Target, a glyoxalase/bleomycin resistance protein/dihydroxybiphenyl dioxygenase from Agaricomycetes, possibly a single domain of it: MTYYETNPKRRAFLGHLSFGVRDMSISKPFYIAIFEPFGIGLVYDDGVGGCTGYGVGDWEWINLFRVKPLSNSSPASGGESAQREELERLGSGRGTHIAFNAPSREAVDGFYKAALENGGRGDGAPGVRKDVHKNYYACYVYDPDGHRLEAVYQESVKQ

Starting design, a 67-residue minibinder: SKYLSPIFILSAAEKPSKEAMKEYRKLMKRIFGGELTLEEIYEEMRKFEERFPGIILEMIVIEVEDH

The predicted pose of the binder on its target:
């Protein structure tokens, strides 16, 4: 039995993911567009740019929250430096990205195209990633806030 | 330039109730709105888990590029 089968608090492989965006008027169209090829849509919107949610029906898998990111024009002395140091210790996953399981190669292609058309930036065009394995078809983009995203389709291995 | 951004993961064996999601979004708005210190964030996450047994909240801090 797997860890997910024997730990009732961890039965779900992925429950829900939340992260911050600087401007929902930019991020909302971006995420609507990149998720459309997956059949994932907007399922929650607070109407004021503070929170949007993406999923299917009543199931919400991704939430975006408006954040005011730290800038070089903000005070950086004293307490903010201590917060940054603590966050850096917690952020040991440098180079981390968010990967979305795509239903097909066409969805990976559509994700990439939509990202480039809606304010994202490419970081690896759709293709087979032989360095992972032969059945791994993926692309990589940055969202408007700099979050690195992957869309991946993994073909079934015939027995 | 780069900056640090938290990502929050909600894990549950079953779909969270509408009440749990409402309270979760309310908490996240306070966190991303800068209303809480890091210590207060962890405390509020613990209180949320106590109120909604079967839900686990995790925070991962990542580096993102600012363009």

The site spans strands of the target, neighboring loops and a helix carrying Leu87. The binder's first strand pairs backbone to backbone with target His16 and Ser18, while its first helix lies across the surface around target Phe65. Its second helix and second strand reach target Leu87, and that strand continues past target Gly146 and His147. All structures and binding effects described here are computed, and none has been tested experimentally.

Following I7V and F32I, the complex shows greatly impaired predicted binding relative to the starting design, the initial incumbent. Binder Ile7 rests on target Ile98, and binder Phe32 lies against target Phe19, Gly20, Phe65 and Val67. The variant cannot be placed reliably. Both replacements are smaller and may leave hydrophobic surface uncovered, although their effects cannot be separated.

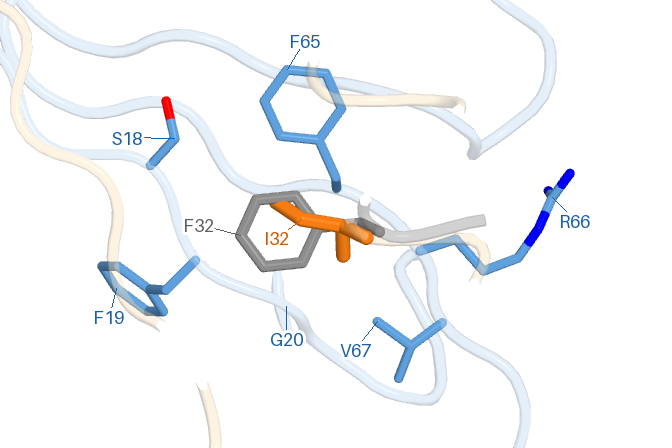
F32I near target Phe19, Gly20, Phe65 and Val67, with the old side chain gray, the new one orange and target residues blue. Only one of the repeated predictions is pictured each time, with dashes for its possible hydrogen bonds; the text counts only contacts that most of the models share.

The variant carrying Y24F and K29D is predicted to bind worse than the incumbent. Binder Tyr24 contacts target His16 and hydrogen-bonds to Ser18, while binder Lys29 lies on target Phe65 and forms a salt bridge with Asp46. The new binding mode is uncertain. Phenylalanine lacks the hydroxyl, and aspartate would bring a negative charge toward an acidic residue, so either could be responsible.

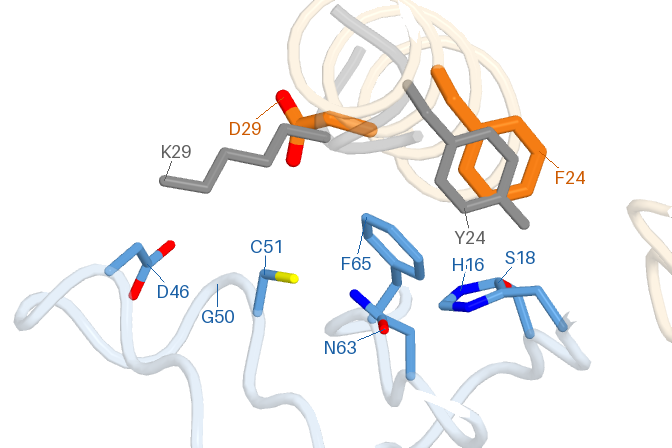
Y24F and K29D near target His16, Ser18, Asp46 and Phe65.

F8T and K15F, compared with the incumbent, produce looser modeled binding. Binder Thr8 keeps the backbone hydrogen bond that Phe8 makes to target Ser18. Binder Phe15 contacts target Asp58 and Trp59, as the lysine does, and adds Glu60, while binder Tyr3 gains target Arg22. These contacts do not explain the decline, though a neutral ring may suit this acidic patch less than a positive charge.

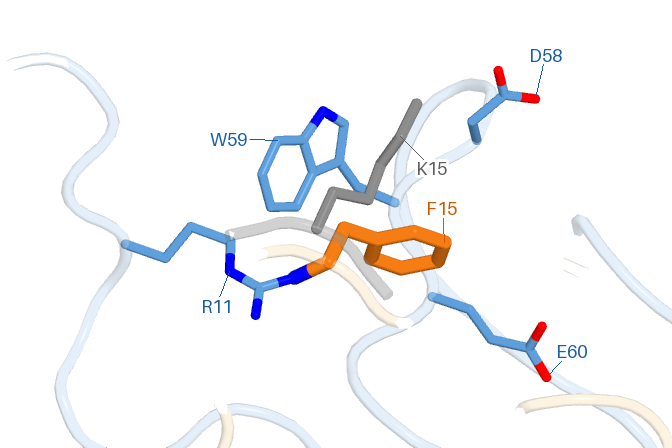
K15F beside target Asp58, Trp59 and Glu60.

For this binder, L38H with E63W hinders predicted binding. Binder Leu38, in the second helix, sits against target Glu86, Leu87 and Leu90, whereas binder Glu63, in the second strand, only grazes target Arg94. No dependable arrangement emerges. A polar imidazole may fit poorly against the leucines, but the bulky tryptophan could also be the cause.

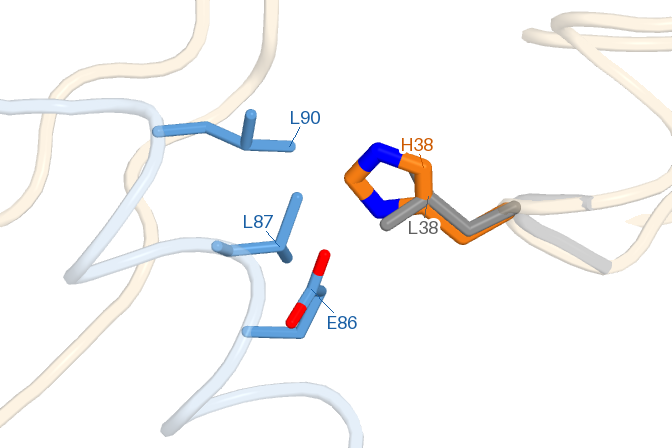
L38H laid onto the earlier design's pose, near target Glu86, Leu87 and Leu90.

After K15R and F32K, predicted binding is severely impaired, and the binder's position is unresolved. Arginine preserves the charge of binder Lys15 beside target Asp58 and Trp59. Lysine at binder position 32 swaps an aromatic ring for a charge on the nonpolar patch around target Phe19 and Phe65. That is the more drastic change and the likelier cause, though it is not isolated.

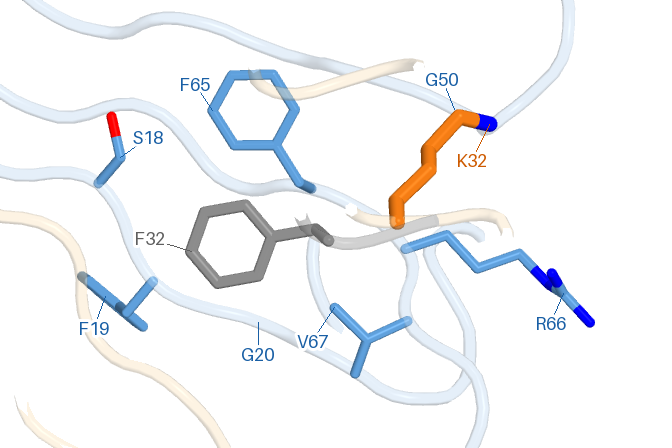
F32K near target Phe19, Gly20, Phe65 and Val67.

The L4V and K29M variant is predicted to bind better than the incumbent. Binder Val4 keeps the leucine's contacts with target Leu87 and Glu88 but not Arg84. Binder Met29 gives up the salt bridge to target Asp46 while still touching Asp46 and Phe65, so a long nonpolar chain appears sufficient here. Binder Pro6 gains target Leu87 as binder Leu38 loses it, and the backbones of binder Ile31 and Gly34 hydrogen-bond to target Gln83 and Glu80, respectively. Neither mutation can be credited alone, and both are carried forward.

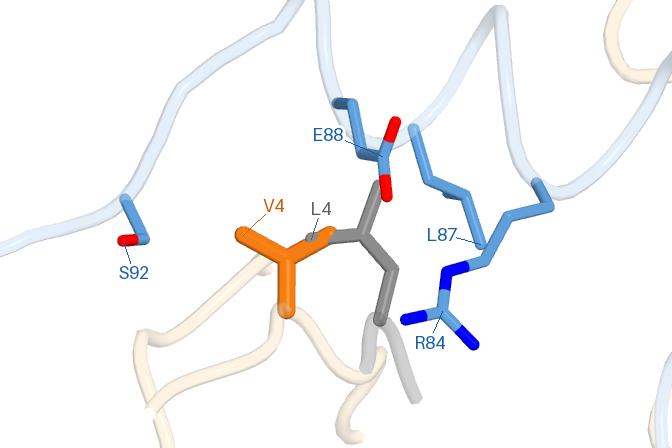
L4V near target Arg84, Leu87 and Glu88.

A13P and Y42R, set against the new incumbent, give tighter computed binding, and both are retained. Binder position 13, in a loop, has no persistent target contact as either residue. Binder Tyr42 brushes target Leu90, and Arg42 lightly touches both Leu90 and Glu86. Binder Met28 gains target Ser18, while binder Leu38 loses target Leu90. The contacts offer little explanation, although proline may stiffen the loop and arginine may complement the nearby glutamate.

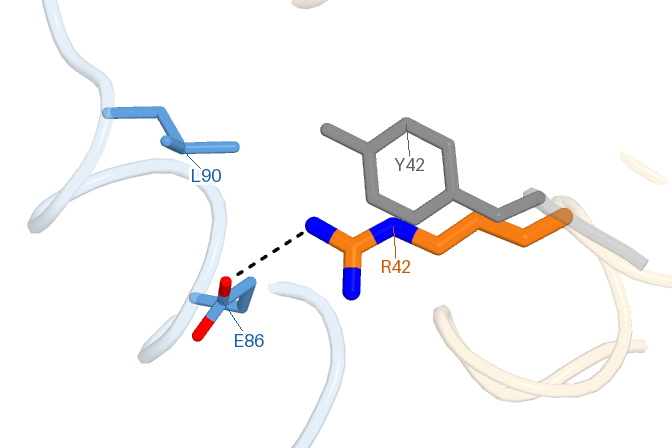
Y42R near target Glu86 and Leu90.

For this binder, L38I is roughly neutral in predicted binding and is not adopted. Binder Leu38 now contacts only target Glu86; isoleucine adds Gln83 and Leu87, but binder Met59 loses its own contact with target Leu87. The changes may offset each other, and either aliphatic side chain seems acceptable against this helix.

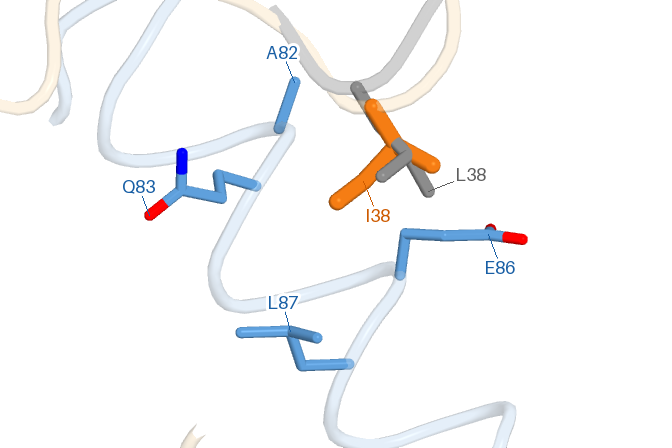
L38I near target Gln83, Glu86 and Leu87.

Following I62Q and E63W, the modeled complex shows impaired binding. Binder Gln62 stays on target Thr96. Binder Trp63 replaces the glutamate's marginal contact with target Arg94 by lying against Glu88 and Gly91 and hydrogen-bonding to the Gly91 backbone. However, binder Glu65 loses the hydrogen bonds it makes in the incumbent to target Tyr142 and Gly146. The local gain may come at the cost of anchoring farther along the strand.

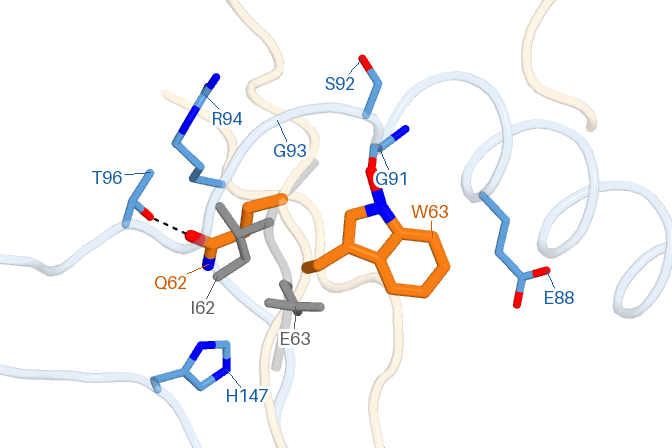
E63W and I62Q near target Glu88, Gly91, Arg94 and Thr96.

The variant with I41F and E65D is expected to bind worse than the incumbent. Binder Ile41 touches target Gln83, whereas Phe41 finds no lasting partner. Binder Asp65 keeps the contact with target Tyr142 and the backbone pairing with Gly146, and adds a backbone hydrogen bond to Arg121, but loses the hydrogen bond to Tyr142. The shorter acid may not reach far enough, although the change at position 41 could also account for the result.

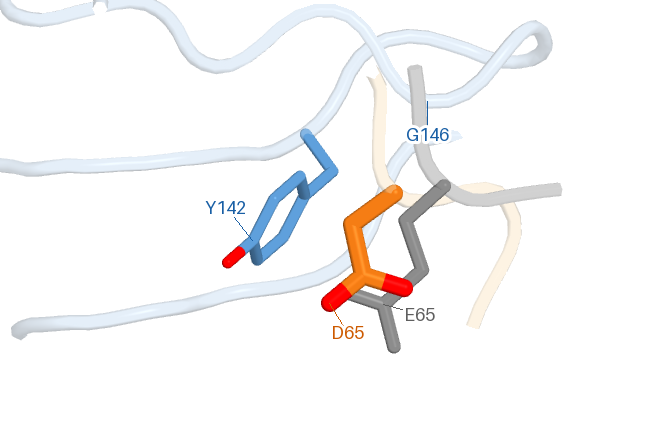
E65D beside target Tyr142 and Gly146.

S11D and E65Q, compared with the incumbent, produce much looser predicted binding. Binder Ser11, in the first strand, skims target Leu14 and Gly15; Asp11 instead hydrogen-bonds to target Tyr4. Binder Gln65 leaves target Tyr142 and Gly146 and has no stable contact. The binder shifts, with its Val4 and Pro6 both losing target Leu87 and its Val4 also losing target Glu88. Either mutation could drive this rearrangement.

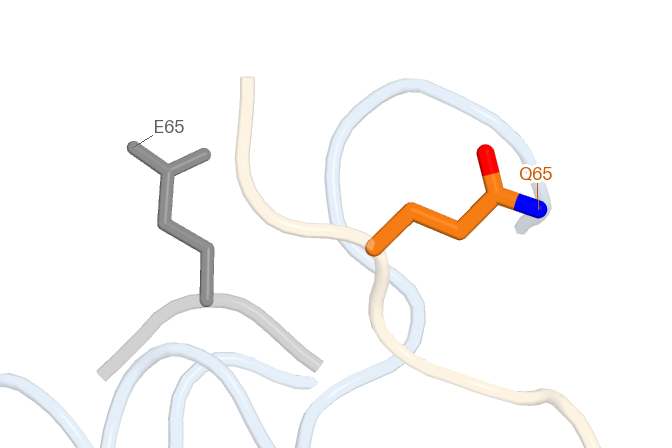
E65Q with the old binder laid onto the new pose, where no target residue is close enough to be drawn.

For this binder, K15P with V61L hinders computed binding. In the incumbent, binder Lys15 forms a salt bridge with target Asp58, whereas Pro15 touches only target Trp59. Binder Leu61 contacts target Glu86 and Leu87, in place of the valine's Leu87 and Gly91. Binder Pro16 gains target His16 and binder Glu63 pairs with target Arg84, but binder Val4, Pro6 and Tyr24 lose target Glu88, Leu87 and His16, respectively. The missing charge or the added bulk may unsettle the fit.

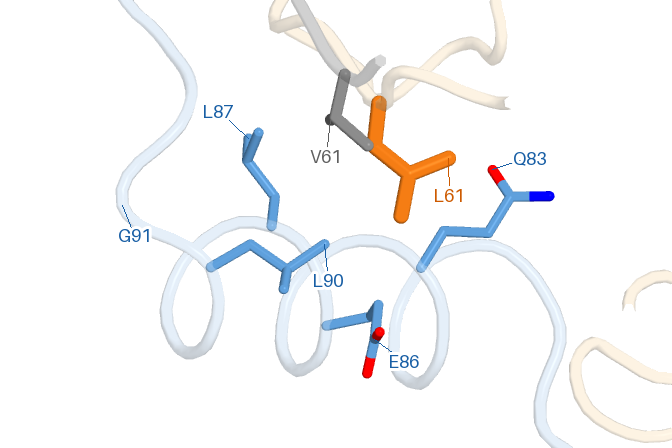
V61L near target Glu86, Leu87 and Gly91.

With E63A and V64N, predicted binding deteriorates sharply. Binder Glu63 is peripheral, just reaching target Arg94, but binder Val64 sits on target Gly146 and His147. Neither replacement maintains a contact. The binder moves, and its Val4 and Met59 both leave target Leu87. Exchanging a nonpolar, strand-favoring valine for asparagine is a plausible cause, although a contribution from alanine cannot be excluded.

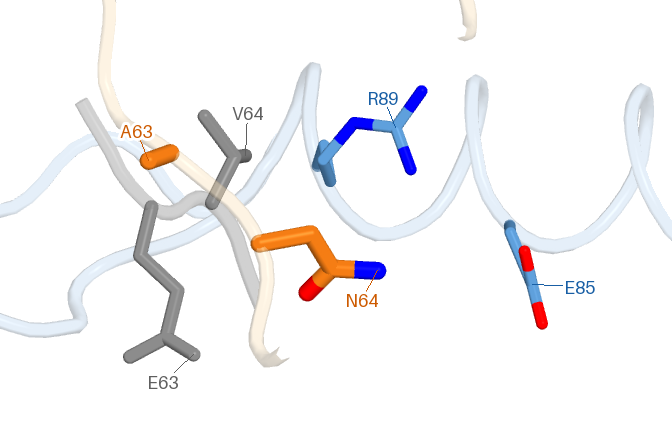
V64N and E63A with the old binder laid onto the new pose, near target Glu85 and Arg89.

The S11E variant is predicted to bind better than the incumbent and replaces it. Where binder Ser11 makes only glancing contact with target Leu14 and Gly15, Glu11 lies against target Arg11 and forms a salt bridge. Binder Met29 gains target Gly50, while binder Leu10 loses a backbone hydrogen bond to target Gly15 and binder Met21 leaves target His16. The gain belongs to this single mutation and probably reflects the new ion pair. The earlier Asp11, tested alongside E65Q, makes no such bridge, so length may matter as well as charge.

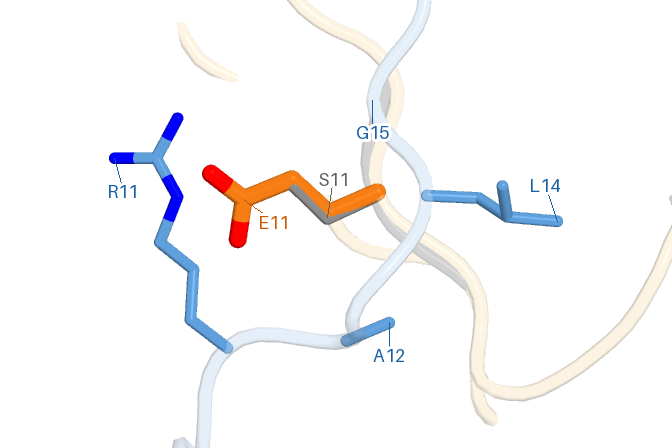
S11E near target Arg11, Leu14 and Gly15.

F32N and I62V, compared with the incumbent, yield far looser predicted binding and no trustworthy placement. Binder Phe32 covers target Phe19, Gly20, Phe65 and Val67 and here also pairs through its backbone with target Lys68. Binder Ile62 scarcely reaches target His147. A small polar asparagine seems unable to replace the ring. Every variant lacking Phe32 fares much worse, which implicates that position even though each carries a second mutation.

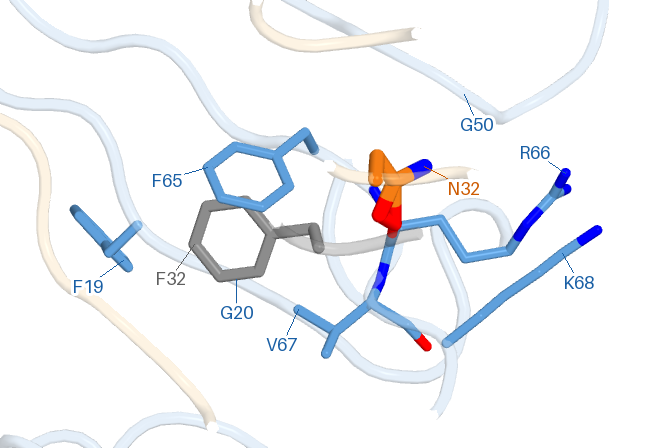
F32N near target Phe19, Gly20, Phe65, Val67 and Lys68.

For this binder, M29N strongly hinders predicted binding. Binder Met29 spans target Gly50 and Phe65, whereas Asn29 retains only Phe65. The losses spread: binder Glu11 loses its salt bridge to target Arg11, binder Phe32 leaves target Val67, and binder Glu65 no longer hydrogen-bonds to target Tyr142. Lysine and methionine both supply a long hydrocarbon stretch that asparagine and aspartate lack, which suggests that this reach helps seat the helix.

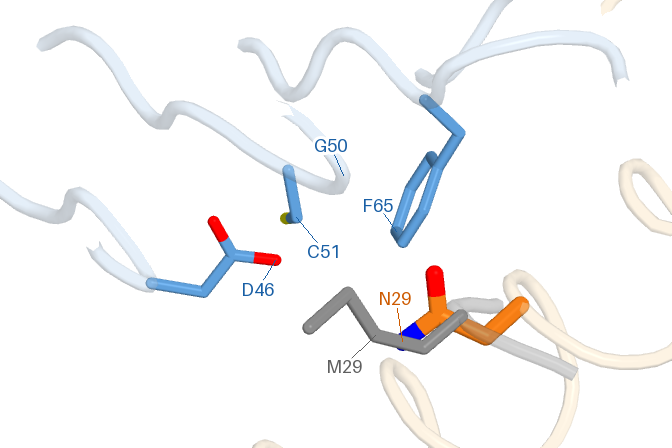
M29N near target Asp46, Gly50 and Phe65.

The best design overall carries L4V, S11E, A13P, K29M and Y42R, has a confidently modeled interface, and is predicted to bind far better than the starting design: SKYVSPIFILEAPEKPSKEAMKEYRKLMMRIFGGELTLEEIREEMRKFEERFPGIILEMIVIEVEDH

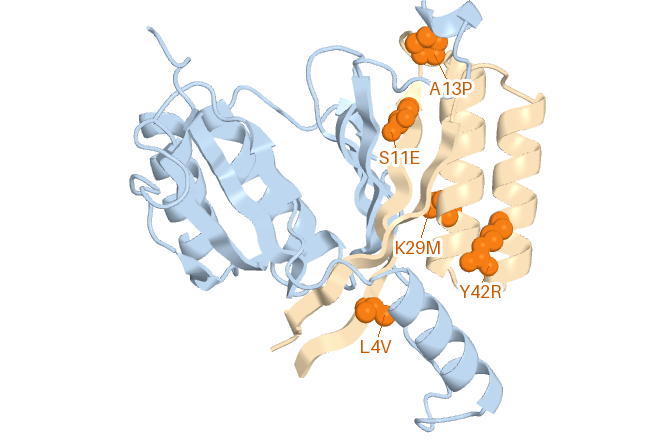
The whole final complex, with the target pale blue, the binder pale orange and side chains that differ from the start as orange spheres.

The predictions favor a binder that pairs its first strand with target His16 and Ser18 and covers the surface around target Phe65 with its first helix. That helix is best served by an aromatic ring at position 32 and a long, largely nonpolar side chain at 29. Binder Tyr24, hydrogen-bonded to target Ser18, and binder Arg25, paired with target Glu60, also persist, though neither is tested alone.

Around this core, the models favor glutamate at binder position 11 for target Arg11. On evidence from paired mutations, they also favor lysine at 15 for target Asp58, valine at 64 against target Gly146 and His147, and glutamate at 65 for target Tyr142. Modest aliphatic residues suit binder positions 4, 38 and 61 along the target helix, while Pro13 and Arg42 are favored together despite little direct contact. The predictions argue against short polar residues at 29 and 64, smaller or charged replacements for Phe32, and tryptophan at 63, whose added contacts coincide with lost hydrogen bonds farther along the strand.